Biochemist: The target is a VRR-NUC domain-containing protein from Spirosoma, possibly just one domain of it: MNIALSNLCQLADSAKIAKYPTVKRNYIPKSKYDDSTANGLTACVMDWLRLNGHFCARINTGGIYDEKLRKYRPSGATLGVPDVLACIRGIFCGFEIKIGTDKMSLEQKDVARQIESSLGYFVEVRSFEQFYEWYEQVTKPPFA

The starting minibinder is: QEEEEAEEKRELGRELARLLARLQRERRERGDDDPYDFDLNEADNPLVREIVRVMKRLFRRPP

Co-folded model of the target and the binder:
Amino acid sequence: MNIALSNLCQLADSAKIAKYPTVKRNYIPKSKYDDSTANGLTACVMDWLRLNGHFCARINTGGIYDEKLRKYRPSGATLGVPDVLACIRGIFCGFEIKIGTDKMSLEQKDVARQIESSLGYFVEVRSFEQFYEWYEQVTKPPFA
Amino acid sequence: QEEEEAEEKRELGRELARLLARLQRERRERGDDDPYDFDLNEADNPLVREIVRVMKRLFRRPP
Repeated sequence: MNIALSNLCQLADSAKIAKYPTVKRNYIPKSKYDDSTANGLTACVMDWLRLNGHFCARINTGGIYDEKLRKYRPSGATLGVPDVLACIRGIFCGFEIKIGTDKMSLEQKDVARQIESSLGYFVEVRSFEQFYEWYEQVTKPPFA
Repeated sequence: QEEEEAEEKRELGRELARLLARLQRERRERGDDDPYDFDLNEADNPLVREIVRVMKRLFRRPP
């Protein structure tokens, strides 16, 4: 397990211990993360951001039923909205989760450009280690 | 013109962040199991409708 996932597990385990102060530690299940699937990687990113106290939101873009058309249609997917939106130290961030050979759509590329030009950061996340290294770089403390 | 459009995008981005934070707070107050997971399919919620409206304006392609 790489250092990024190990740090995430440690952070999550520490939060569990604090949440259940009267429960013996060996009865508290160890945290487990899997960044090899889209859902697992999304959970890694979301939990890291949440546990570090950042605003974040996972955007579900599943189909919606359109009563006028009497059929399901994509919801936010046609807009190219990032899978995760966050605010890190006052900076708007969009994160797109891509696994394997998945590619960004034209809509997603346009959204990425708009975020980078006007709002803040956009990151195409393909592993938690990659996200972690980016996060550490942009949040590197100038303080000792 | 480009600076005006960029400022409009920044204003929309700030509004989006406020709307998402408000929805998250409402879900947390209701005891929602996952207040961080926003389903854009929740069309009966006026706050979700407003969020979708802002996203469409924010991320639409320029004319």

Structural biologist: Every structure and binding outcome here is a computational prediction, not a measurement.

Biochemist: The first step is L20R in the binder's first helix. Does predicted binding drop?

Structural biologist: Yes, sharply. Leu20 rests against the target's Phe55, whereas the arginine variant has no reliable bound arrangement. A charged side chain probably suits this nonpolar patch poorly. The starting design remains the parent sequence.

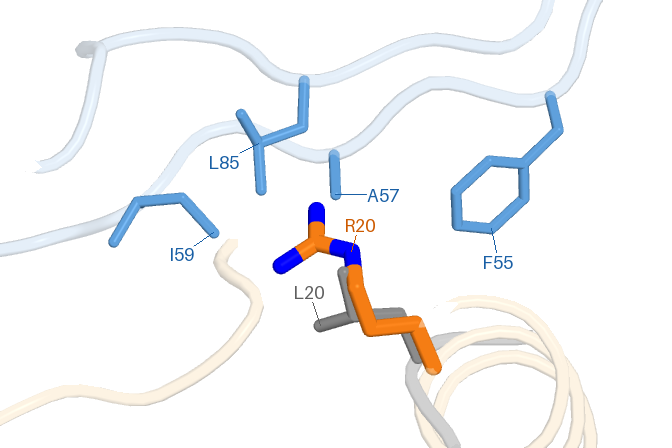
L20R overlaid on the parent's pose, with the old side chain gray, the new one orange, and target Phe55, Ala57, Ile59 and Leu85 blue. Dashes in these pictures mark polar contacts in a single prediction; the description keeps to bonds found in a majority of the models.

Biochemist: How would you classify K56A, in the second helix: enhancing, neutral or detrimental?

Structural biologist: Detrimental to predicted affinity, so it is discarded. Lys56 lies against the target's Leu79, and with alanine the complex cannot be modelled confidently. Lysine's long hydrocarbon stem may supply packing that a methyl group cannot.

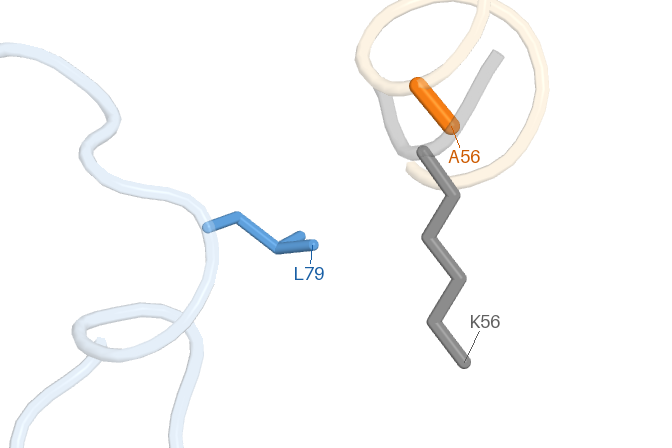
K56A beside target Leu79.

Biochemist: Is L16Y, in the first helix, a favourable replacement?

Structural biologist: No, it is predicted to be strongly unfavourable, and Leu16 stays. The leucine only grazes the target's Leu85, yet tyrosine leaves the binder's placement uncertain. Perhaps the bulky ring crowds the interface or the binder's own core.

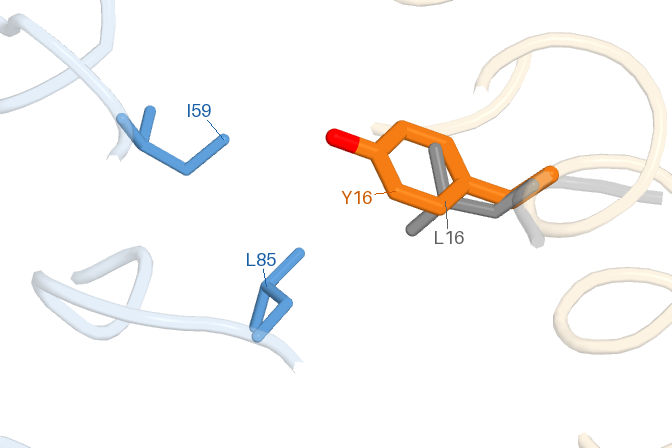
L16Y overlaid on the parent's pose, near target Ile59 and Leu85.

Biochemist: Does binding fall with D37S, in the binder's strand?

Structural biologist: No, it holds steady in the prediction, and the parent sequence stands. Asp37 lies against the target's Arg58 and forms a salt bridge with it. Serine keeps the contact without the charge, while binder Phe59 gains a backbone hydrogen bond to target Gln114. The salt bridge appears dispensable.

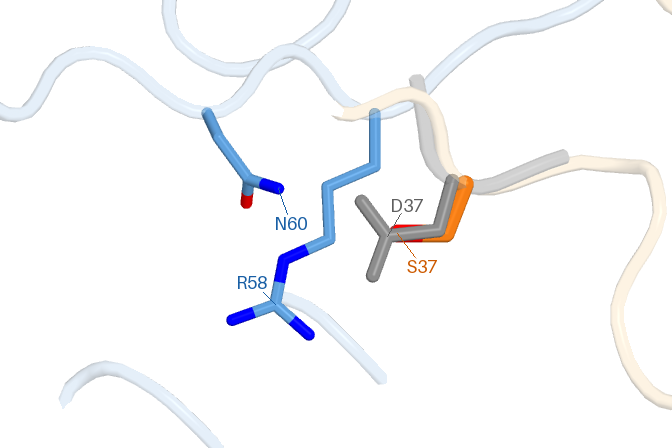
D37S with target Arg58 and Asn60.

Biochemist: Which class does A21Q, in the first helix, fall into?

Structural biologist: It enhances predicted affinity and becomes the parent sequence. Both alanine and glutamine touch the target's Phe55. Binder Gln24 loses its contact with that ring, and binder Phe59 gains the backbone hydrogen bond to target Gln114. The longer side chain may cover the ring better, but the contacts don't settle the cause.

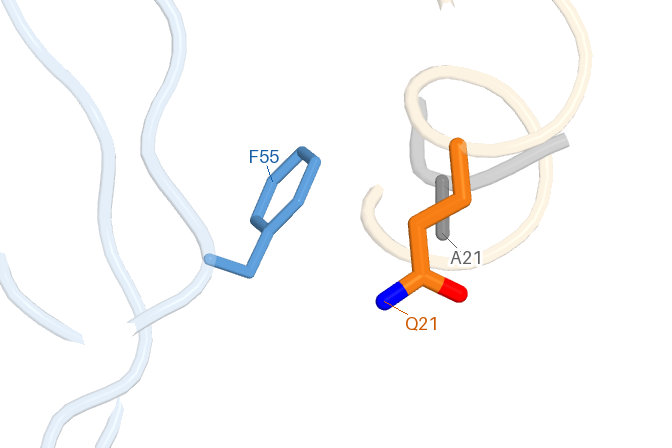
A21Q against target Phe55.

Biochemist: Would F38I, in the strand, be favourable?

Structural biologist: Yes, the prediction improves, and we carry it forward. Isoleucine preserves the backbone hydrogen bonds with target Arg58 and Asn60 and the packing against Ile59, but gives up Ala57. Binder Gln24 and Tyr36 pick up contacts with target Cys56, while Asp37 eases off target Arg58. Beta-branched residues favour strands, so isoleucine may steady the backbone pairing.

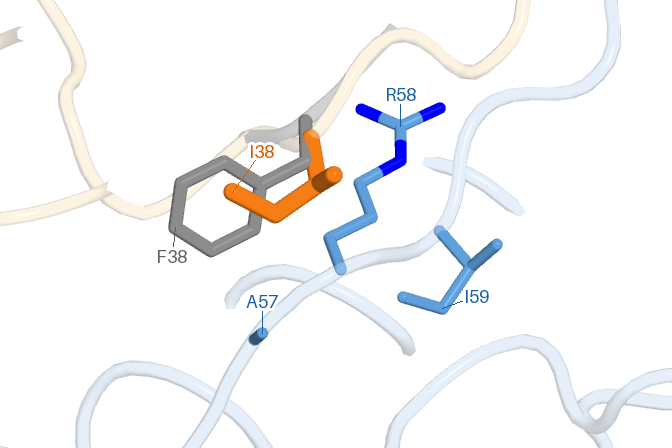
F38I alongside target Ala57, Arg58 and Ile59.

Biochemist: Judge A43Y, in the loop after the strand. Does binding drop?

Structural biologist: Yes, a large drop is predicted, so Ala43 stays. It has no consistent contact with the target, yet the tyrosine variant finds no convincing pose. Interface contacts don't explain this; the ring might disturb the binder's own fold.

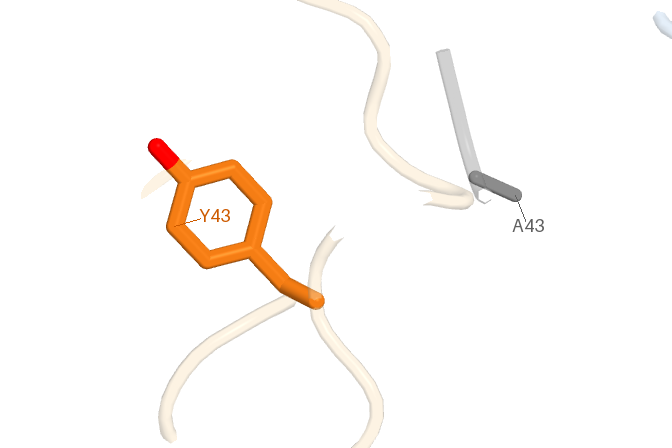
A43Y overlaid on the parent's pose, with no target residue near enough to draw.

Biochemist: Is Q24V, in the first helix, enhancing, neutral or detrimental?

Structural biologist: Enhancing, by the prediction, and it joins the parent sequence. Valine gives up glutamine's hydrogen bond to the backbone of target Cys56 but sits against Phe55. Binder Leu20, Asp37 and Ile38 gain packing with target Leu85, Arg58 and Ala57 respectively, while Tyr36 loses target Met46 and Cys56. A compact nonpolar group may let the helix settle more snugly.

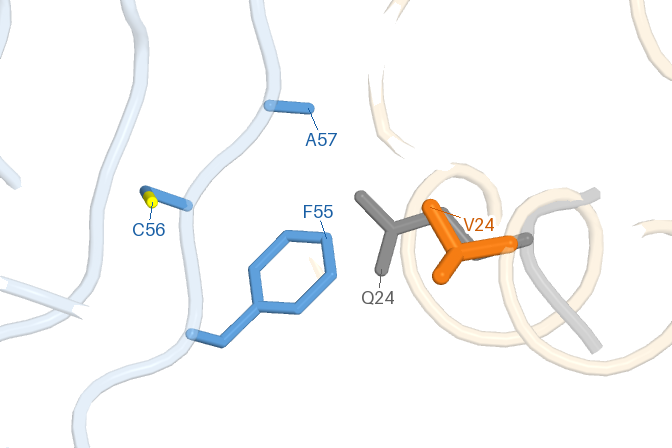
Q24V with target Phe55, Cys56 and Ala57.

Biochemist: Could you say whether G13Q, in the same helix, helps?

Structural biologist: It is predicted neither to help nor to harm, so it is set aside. Glycine hardly reaches target Phe92 and Leu119, whereas glutamine meets Phe92 and hydrogen-bonds to Ser118. However, binder Lys9 loses its hydrogen bond to target Gln114, and Ile38 and Leu58 lose target Ala57 and Leu119 respectively. Gains and losses seem to cancel.

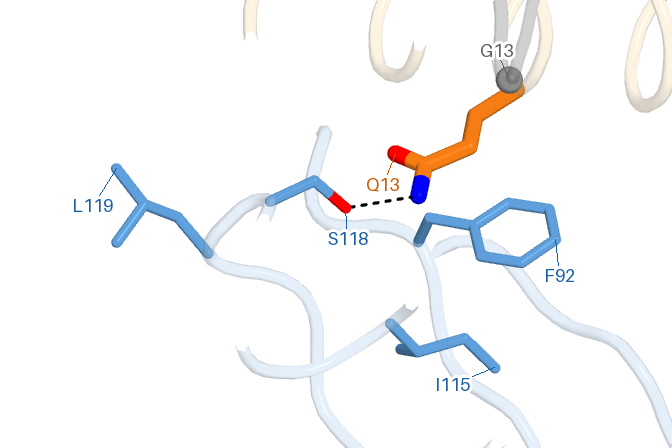
G13Q among target Phe92, Ile115, Ser118 and Leu119.

Biochemist: Does K9G, earlier in that helix, lower binding?

Structural biologist: Yes, predicted binding drops, and we keep Lys9. It hydrogen-bonds to the target's Gln114, while glycine merely brushes Leu119. Losing that bond is a plausible cause, and glycine also tends to destabilize helices.

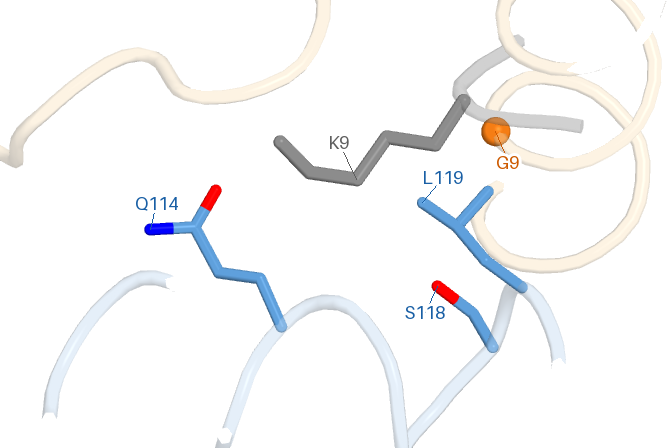
K9G near target Gln114, Ser118 and Leu119.

Biochemist: How do you classify D37E, in the strand?

Structural biologist: Neutral for predicted affinity, leaving the parent sequence unchanged. Aspartate and glutamate both simply lie against the target's Arg58, so the extra length seems to add nothing.

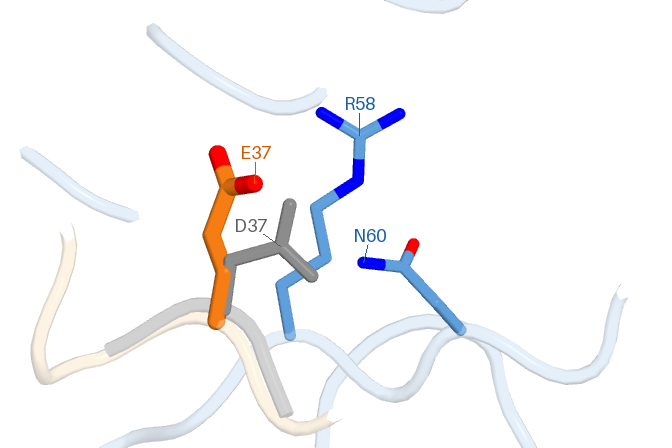
D37E with target Arg58 and Asn60.

Biochemist: Is K9Y a favourable change?

Structural biologist: No, it is predicted to be unfavourable and is dropped. Tyrosine spreads over target Gln114, Ser118 and Leu119, but lacks lysine's hydrogen bond to Gln114. Together with the glycine result, this suggests that the position needs a flexible hydrogen-bond donor more than bulk.

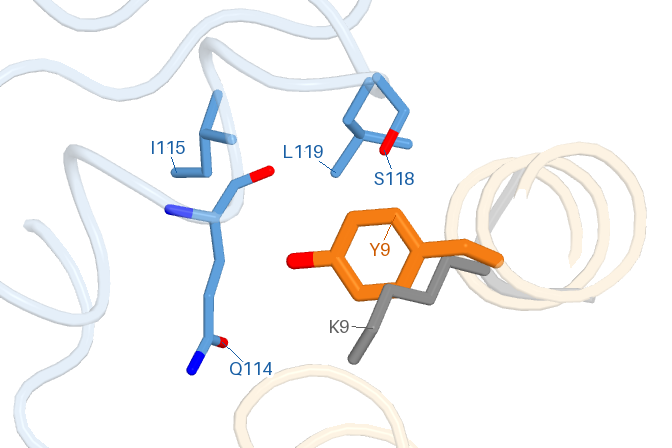
K9Y with target Gln114, Ile115, Ser118 and Leu119.

Biochemist: The next step is A17I, in the first helix. Does binding drop?

Structural biologist: No, predicted binding climbs, giving a new parent sequence. Alanine scarcely reaches the target's Cys87, while isoleucine nestles against both Cys87 and Phe92. Filling that nonpolar space probably outweighs the contact that binder Ile38 loses with target Ala57.

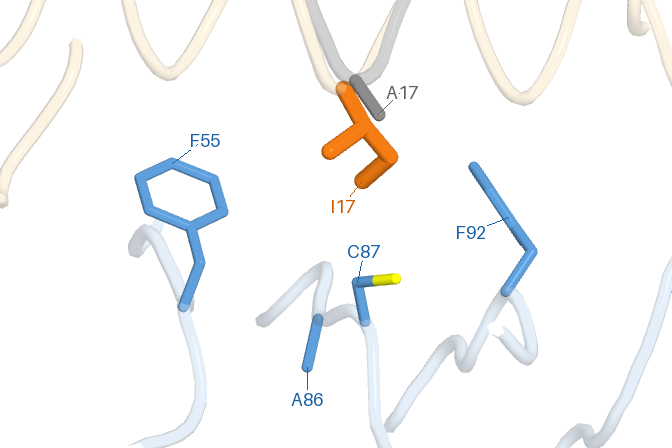
A17I among target Phe55, Ala86, Cys87 and Phe92.

Biochemist: On this new parent, what is the effect of D37E?

Structural biologist: Neutral again in the prediction, so Asp37 stays. Here aspartate also hydrogen-bonds to the target's Asn60, and glutamate retains only the contact with Arg58. That bond apparently contributes little.

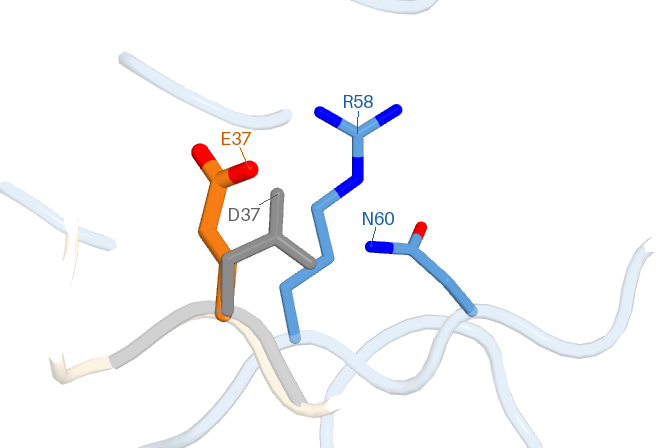
D37E on the updated parent, with target Arg58 and Asn60.

Biochemist: Would M55I, in the second helix, be beneficial?

Structural biologist: The predicted effect is neutral, and we keep Met55. Methionine contacts target Ile59 and Val81, whereas isoleucine contacts Leu79 and Val81. Binder Leu20 takes up target Ile59, and binder Phe59 trades target Val81 for Leu119. The hydrophobic packing seems to be redistributed without net gain.

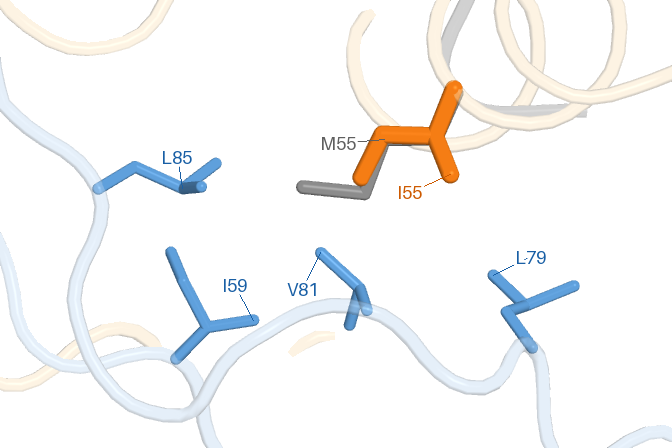
M55I with target Ile59, Leu79, Val81 and Leu85.

Biochemist: With Ile17 in the binder, does G13Q reduce binding?

Structural biologist: No, modelled binding holds steady, and the parent sequence stands. Glutamine again replaces glycine's faint contacts with packing on target Phe92 and a hydrogen bond to Ser118. Binder Ile17 gains target Phe55, but Leu58 again loses target Leu119, which may offset the additions.

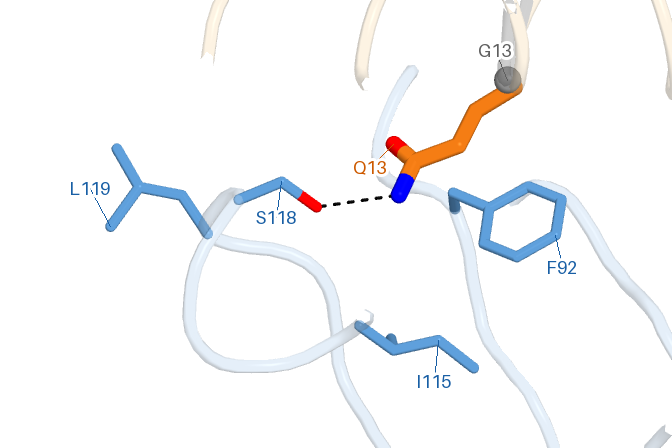
G13Q on the updated parent, with target Phe92, Ile115, Ser118 and Leu119.

Biochemist: How would you classify R61L, in the binder's tail?

Structural biologist: Enhancing for predicted affinity, and it is kept. Arginine's salt bridge with target Asp110 gives way to leucine resting on Thr78. Binder Lys9 adds hydrogen bonds to the backbone of target Gln114 and Ser117 and packs against Leu119, while binder Phe59 loses its backbone bond to Gln114. Exposed salt bridges often contribute little, so the new packing or Lys9's firmer hold could explain the gain.

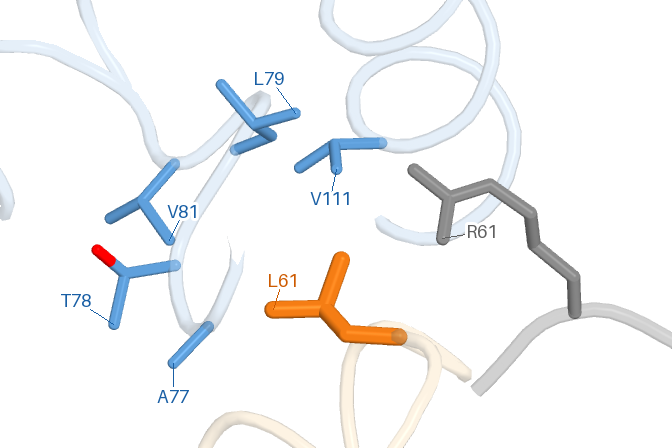
R61L with the old binder overlaid on the new pose, near target Ala77, Thr78, Leu79, Val81 and Val111.

Biochemist: Which design comes out best overall?

Structural biologist: The one carrying A17I, A21Q, Q24V, F38I and R61L. It is predicted to bind far better than the starting design, with a confidently modelled interface.

Its sequence is: QEEEEAEEKRELGRELIRLLQRLVRERRERGDDDPYDIDLNEADNPLVREIVRVMKRLFRLPP

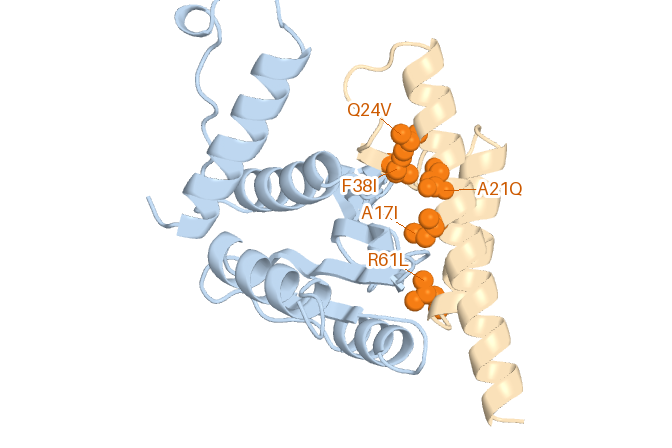
The whole final complex, with the target pale blue, the binder pale orange and the side chains that differ from the start as orange spheres.

Biochemist: So what does this target want from a binder?

Structural biologist: The predictions favour a strand flanked by hydrophobic packing. Binder residues 36 to 40 pair through their backbone with target Arg58 and Asn60. Isoleucine suits position 38, while position 37 accepts aspartate, glutamate or serine.

In the binder's first helix, they favour aliphatic side chains at 16, 17, 20 and 24, covering target Phe55, Leu85, Cys87 and Phe92, with glutamine at 21 beside Phe55. Position 9 does best with lysine, donating hydrogen bonds around target Gln114.

In the second helix, methionine or isoleucine serves at 55, and lysine is preferred to alanine at 56. Binder Leu58 and Phe59, though never varied, cover the target's nonpolar surface around Val81, Phe92, Ile115 and Leu119. Leucine at 61 adds contact with target Thr78.

The predictions argue against arginine at 20, tyrosine at 16 or 43, and glycine or tyrosine at 9. Added contacts alone, as with glutamine at 13, bring no expected benefit when others are displaced.